A phenylalanine on a loop marked one edge of this site on a bacterial protein-glutamate methylesterase. From that ring, the surface ran across a group of leucines to a loop rich in aspartates.

The target sequence was: MKYELVVIGASLGGLNSLRGVLSALPGTFRLPVAIVQHRSSDADDTLQFLLQKESARPVREVEDKEAIVPGKIYLAPGGYHLLVEEDHFALSTEASVNHAQPSIDLLFKTAAEHFGSRVVGVVLTGTGTDGALGLAEIECGGGVALIESRQTAFAQEMPAAAIEATLHATELKLEEIGPYLVKLDREQEAG

The starting minibinder, 64 residues long, was: GPPIRPKSTAEWEALTPEEQAERQANRRVRRELAERVFPRFLDAREAGDGEELYRLIERLNRLI

Backbone model:
């Protein structure tokens, strides 16, 4: 398979940007998607509920050791880092003091470590710089690096940091990201 | 550290009935508020009302 996982990071303004991306994915979209949205450690499942309304695919908060399977959209729960291990996710609270929790960089870095060039990384709207280093690692591993354009991002700092950290990342307006992912999904070999 | 809500069926079922009822009520309130706030955020963005937009995004951030 050319791609095995899409990883998406967002912060301030992320509900709008995530909604824009997910609403463009058809019911036939097969690539698994894992999402880190910066949010409070005591957040409930409200984000899952809101994103599910926009998604033709199941949106579920990840349980520890949950398998990575096609057609699902996985969401990091509040208070836990979402990590990629071999063929499953892991949830952790033991990351360094300086990481956001959940951390976009940890999701992206662990995805790149396990899938190499078969990862598609997406940095959306947000403040701070989380996700920039992880997206650079995805690119360095031969994966696809996408960044929401500052033209559509509510908060531009996170996209700007990602642009600065990467060499050849593709900048896309919000409305272009979903269709781009669909194009990559269609490039998958049928087996 | 911060309180961690249950993330599995087993963890949910370990809560007392009172704890479950409180969590369900809090979820309903958050969902209702988010469903009222999000359309207003979209309207403020279309109108270019920066102060209202920032205020609404902060509310959404606290709800999700």
């Amino acid at each position: 398979m050319k791609y095995e996982l899409v990883v998406i990071g967002a912060s301030l303004g992320g509900l709008n940007s995530l909604r824009g991306v997910l609403s463009a994915l058809p019911g036939t979209f097969r690539l698994p998607v894992a999402i880190v949205q910066h949010r409070s450690s005591d957040a409930d499942d409200t984000l899952q509920f809101l994103l599910q309304k926009e998604s033709a695919r199941p949106v579920r908060e990840v349980e520890d050791k949950e398998a990575i399977v096609p057609g699902k959209i996985y969401l990091a729960p509040g208070g836990y880092h979402l990590l990629v291990e071999e063929d499953h996710f892991a949830l952790s609270t033991e990351a360094s003091v300086n990481h956001a929790q959940p951390s976009i960089d940890l999701l992206f870095k662990t995805a790149a470590e396990h899938f190499g060039s078969r990862v598609v990384g997406v940095v959306l709207t947000g403040t701070g710089t989380d996700g920039a280093l992880g997206l650079a690692e995805i690119e360095c591993g031969g994966g696809v690096a996408l960044i929401e354009s500052r033209q559509t991002a509510f908060a531009q700092e996170m996209p700007a940091a990602a642009i600065e950290a990467t060499l050849h990342a593709t900048e896309l307006k919000l409305e272009e990201i979903g269709p781009y992912l669909v194009k990559l999904d269609r490039e998958q070999e049928a087996g | 550290g911060p309180p961690i809500r249950p993330k599995s069926t087993a963890e949910w079922e370990a809560l007392t009935p009172e704890e479950q009822a409180e969590r369900q009520a809090n979820r309903r309130v958050r969902r209702e508020l988010a469903e009222r706030v999000f359309p207003r955020f979209l309207d403020a963005r279309e109108a270019g009302d920066g102060e209202e937009l920032y205020r609404l995004i902060e509310r959404l951030n606290r709800l999700i």

Every gain, loss and unchanged result here was estimated by computation, as were the structures, and none was measured. Each candidate was made from the best design so far, and only gains were carried forward.

The first candidate combined L53W, where the binder's third helix lay against target F154, with I64R, where its terminal residue touched target Q37 and L47 and made a backbone hydrogen bond to R39. The predicted loss was large. No reliable pose emerged, so excess bulk and misplaced charge were only guesses at the cause.

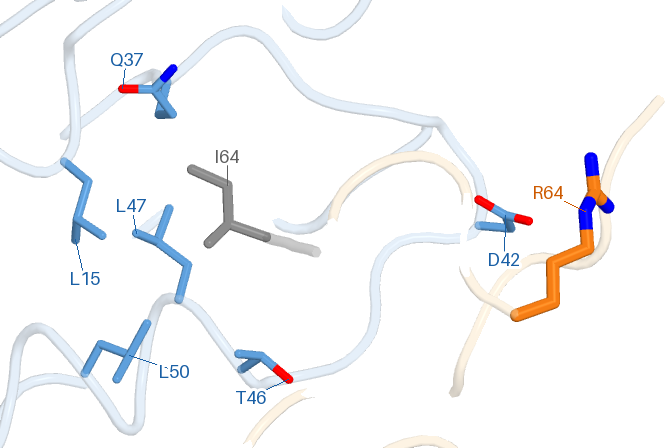
I64R overlaid on the earlier pose near target L15, Q37 and L47, with the old side chain gray, the new one orange and target residues blue. Throughout, dashed lines are the polar contacts of just the one model drawn; the discussion ignores those that don't recur across predictions.

L53A alone shortened that same leucine against target F154. It brought a predicted gain and was kept. The alanine only grazed the ring, but binder Y54 now rested on target L12 and F154, suggesting that the smaller residue let its aromatic neighbour settle in.

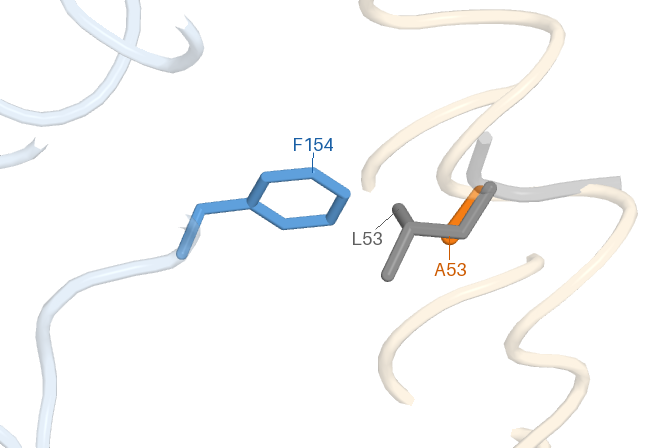
L53A beside target F154.

Next came L33A, at a second-helix position without lasting target contact, and L60V, at a third-helix leucine that brushed target L15. The pair was retained with a predicted gain. Valine packed properly against L15, perhaps fitting better for being shorter, though neither replacement was tested alone.

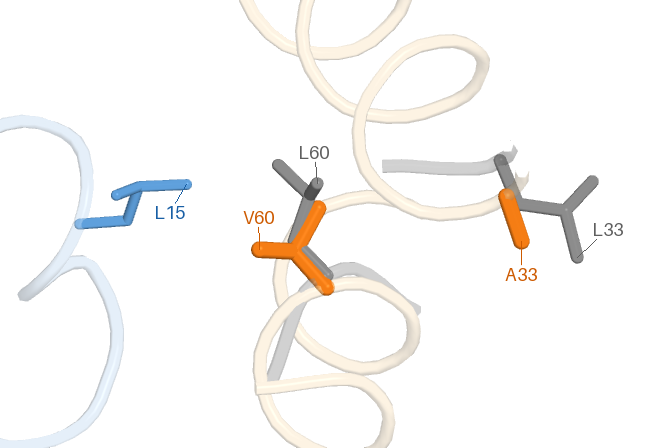
L60V and L33A, with target L15.

R5K altered a binder loop arginine that lay against target D44 and formed a salt bridge with E61. The prediction was essentially unchanged, so arginine stayed. Lysine touched target A43 and D44 and hydrogen-bonded to the A43 backbone, possibly offsetting the missing bridge.

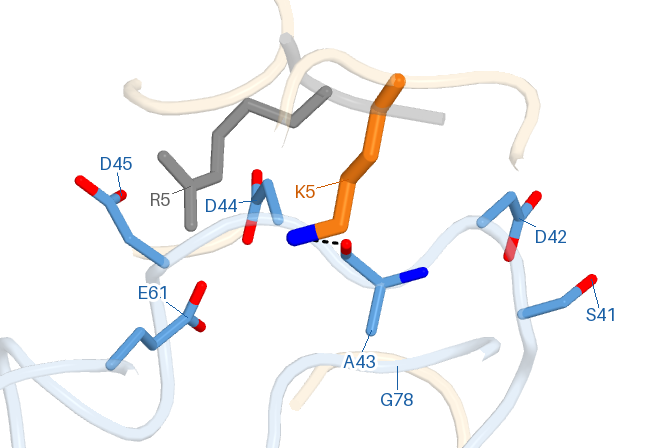
R5K near target A43, D44 and E61.

A34Y enlarged a second-helix alanine that skimmed target T46 and L50, while N61Q lengthened a third-helix residue just reaching target S11, Q37 and H38. A large predicted loss followed. Tyrosine engaged target L15, L50 and R19, and glutamine reached L12 and the H38 backbone, but binder F38, F41 and R45 each gave up a contact. The added bulk may have unseated existing packing.

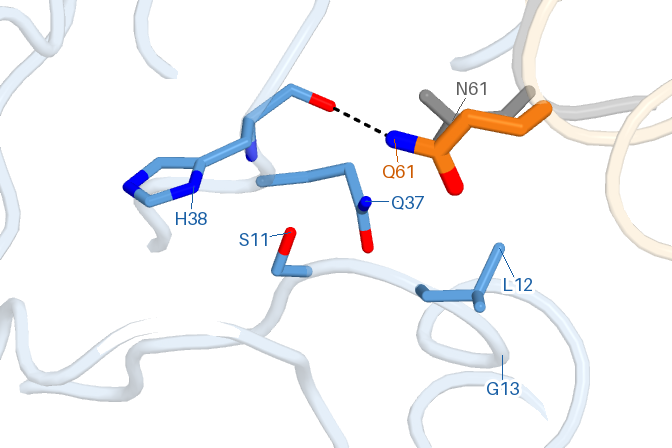
N61Q near target S11, L12, Q37 and H38.

On the second helix, E35Y replaced the salt-bridge partner of target K53, and R45V replaced an arginine that touched target F154 and hydrogen-bonded to the T152 backbone. Together they produced a large predicted loss. Tyrosine met target F49 and hydrogen-bonded to K53, while valine found no stable partner. Losing the charge pair, the arginine's reach or both could account for it.

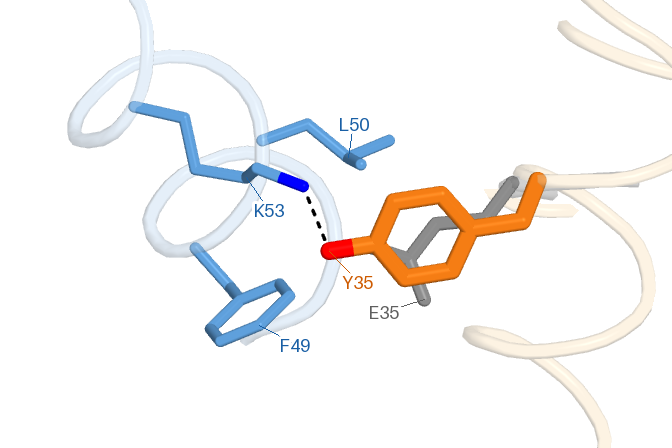
E35Y with target F49, L50 and K53.

I57A trimmed a third-helix isoleucine that sat against target L12, G13 and F154. The result was a predicted gain, and the alanine was carried forward. It still packed on L12 and F154, so the larger side chain had probably been crowding these loops.

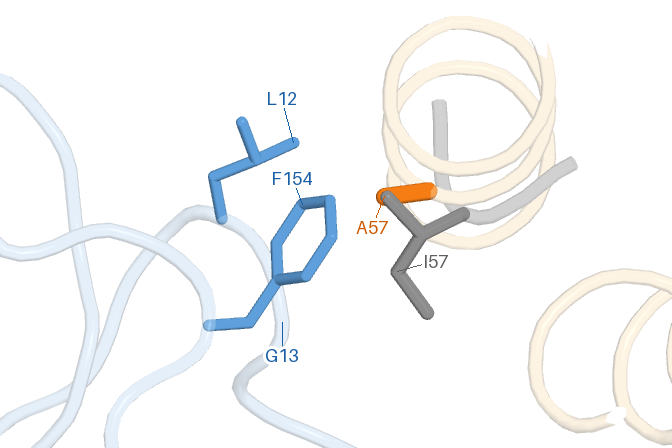
I57A facing target L12, G13 and F154.

R5I put a hydrophobic residue in place of the loop arginine, which then rested on target D44. With neither a predicted gain nor a loss, it was set aside. Isoleucine made no persistent contact, implying that the arginine's contribution was dispensable.

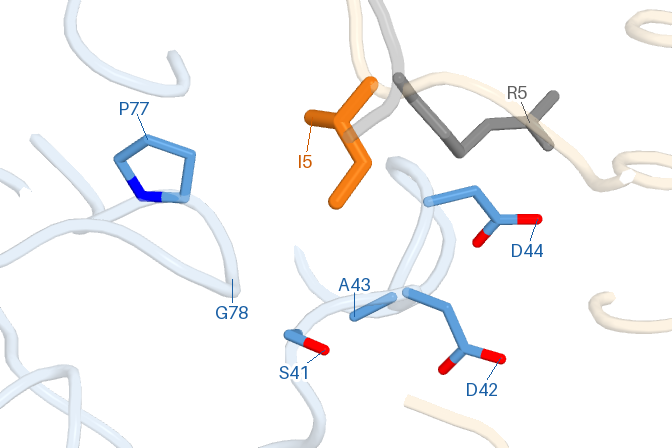
R5I near target D42, A43 and D44.

E35V removed the binder's charge opposite target K53, and I64K replaced the terminal isoleucine lying on target Q37 and L47. This candidate suffered a large predicted loss. Valine scarcely reached target L50, and binder R27 lost its salt bridge to target D45. Lysine preserved the terminal contacts, although holding a charge among leucines may have added to the cost of the broken bridges.

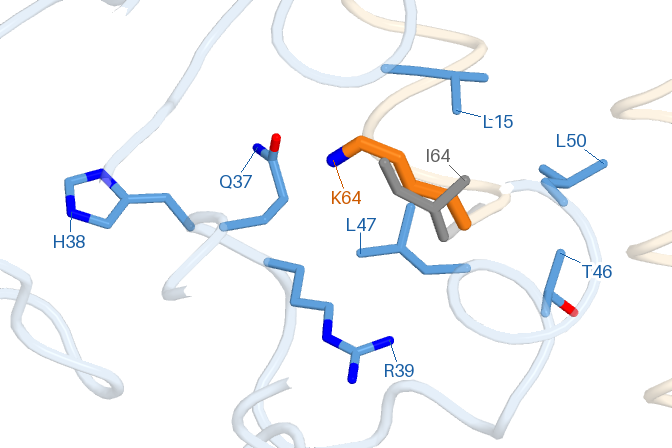
I64K among target L15, Q37, R39 and L47.

I4Q changed a binder loop residue that by then had no regular partner, and R45N shortened the arginine reaching target T152 and F154. The predicted effect was neutral, and neither was adopted. Glutamine brushed target Y80, while asparagine kept the F154 packing without the T152 hydrogen bond, which therefore seemed to matter little.

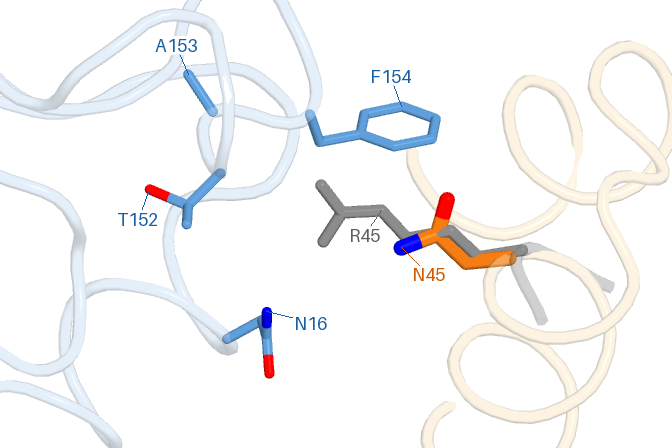
R45N beside target T152, A153 and F154.

R5I then returned alongside R59E, replacing the loop arginine on target D44 and a third-helix arginine without sustained target contact. A predicted gain made this the best design so far. Neither new residue held onto the target, but binder I4 now met target D44 and binder K7 hydrogen-bonded to the target's A43 backbone. Since R5I alone had been neutral, R59E probably mattered, alone or in combination, though the contacts did not reveal how.

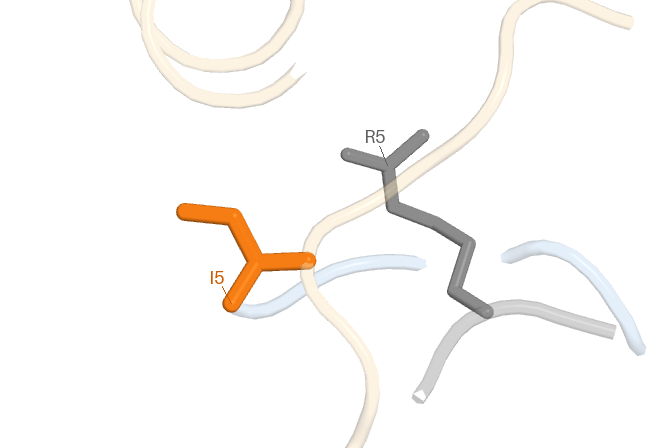
R5I with the old binder overlaid on the new pose and no target residue near enough to draw.

G1V changed the binder's first residue, which grazed target D42, and K7Y changed the loop lysine that bonded to target A43 and lay across P77 and Y80. The outcome was a predicted loss. Neither new side chain kept a contact, and the more extensive interactions of lysine seemed the likelier sacrifice.

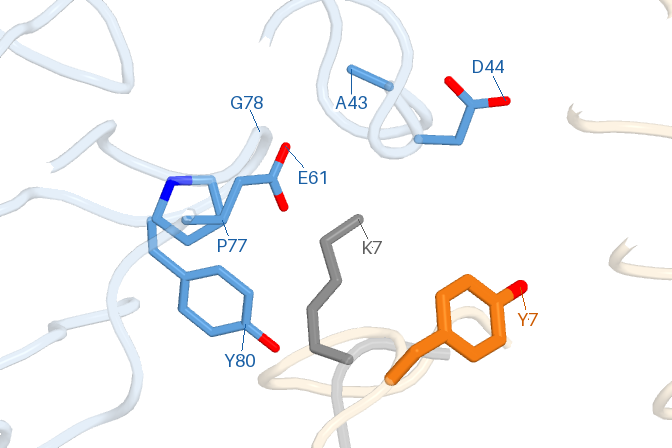
K7Y near target A43, P77 and Y80.

F38A removed a second-helix ring seated on target L15, N16 and R19. On its own it caused a predicted loss. Alanine hardly reached L15 and R19, and fresh contacts from binder E35 and L42 apparently could not make up for the broad aromatic surface.

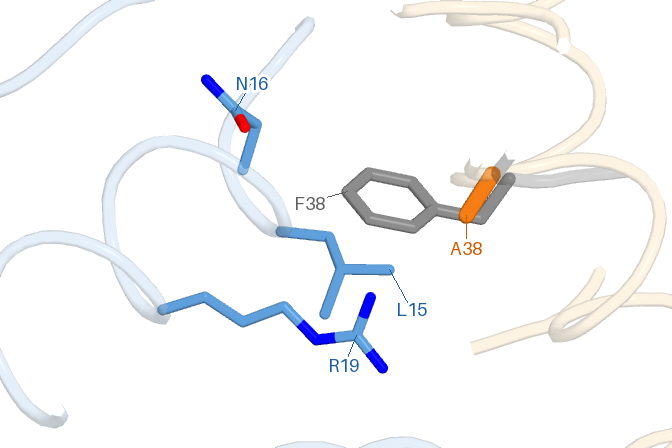
F38A opposite target L15, N16 and R19.

In the third helix, A53L restored leucine where alanine now packed on target F154, and E58Q neutralized a glutamate at the fringe of target L12. The pair gave a large predicted loss. Their own contacts looked unchanged, but binder R45 left target F154, and binder I4 and R30 stopped packing on target D44. Renewed crowding would agree with the earlier L53A result, although E58Q may have contributed.

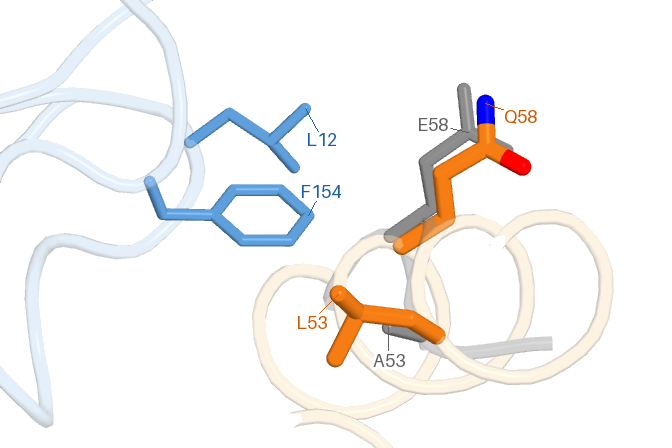
A53L and E58Q with target L12 and F154.

R30N replaced a second-helix arginine salt-bridged to target D42 and D44, and I64N replaced the isoleucine nestled against target L15, Q37 and L47. Here the predicted loss was large. Binder N30 managed only a hydrogen bond to D44, while N64 kept target L47 and the backbone bond to R39 but lost L15 and Q37. Weaker charge pairing and thinner hydrophobic packing were both plausible causes.

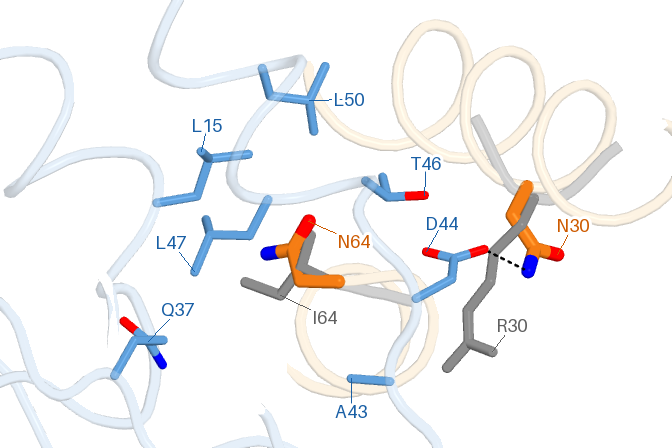
I64N and R30N with target L15, Q37, D44 and L47.

The best design overall carried R5I, L33A, L53A, I57A, R59E and L60V, with a large predicted gain over the start and a confidently modelled interface.

Its sequence was: GPPIIPKSTAEWEALTPEEQAERQANRRVRREAAERVFPRFLDAREAGDGEEAYRLAEEVNRLI

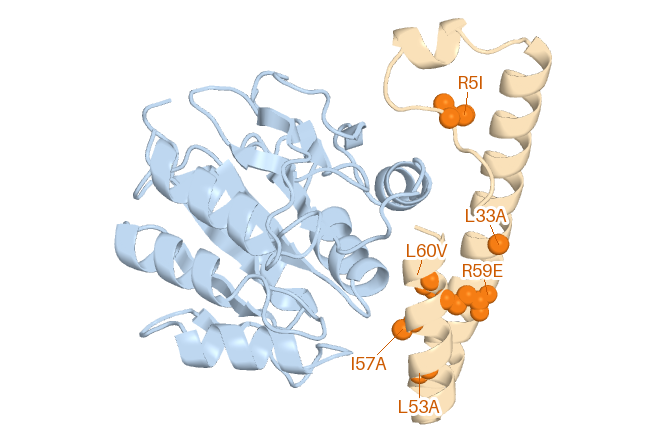
The whole final complex, with the target pale blue, the binder pale orange and side chains differing from the start as orange spheres.

The predictions favored a binder with small side chains along its third helix: alanines at 53 and 57 against target F154, room for binder Y54 to cover target L12 and F154, and perhaps valine at 60 against target L15. Bulk was favored at binder F38, whose ring lay on target L15, N16 and R19. Binder position 5 was tolerant, and 4 and 45 accepted amide side chains.

On the less direct evidence of paired replacements, the predictions also favored a hydrophobic I64 on the binder, lysine at 7 and complementary charges: binder E35 opposite target K53, and binder R30, alongside the untested R27 and R31, facing target D42, D44 and D45. The changes to avoid were a large residue at binder position 53, added bulk at 34 and 61 together, a charged or polar side chain at 64, and removal of the F38 ring or those salt bridges.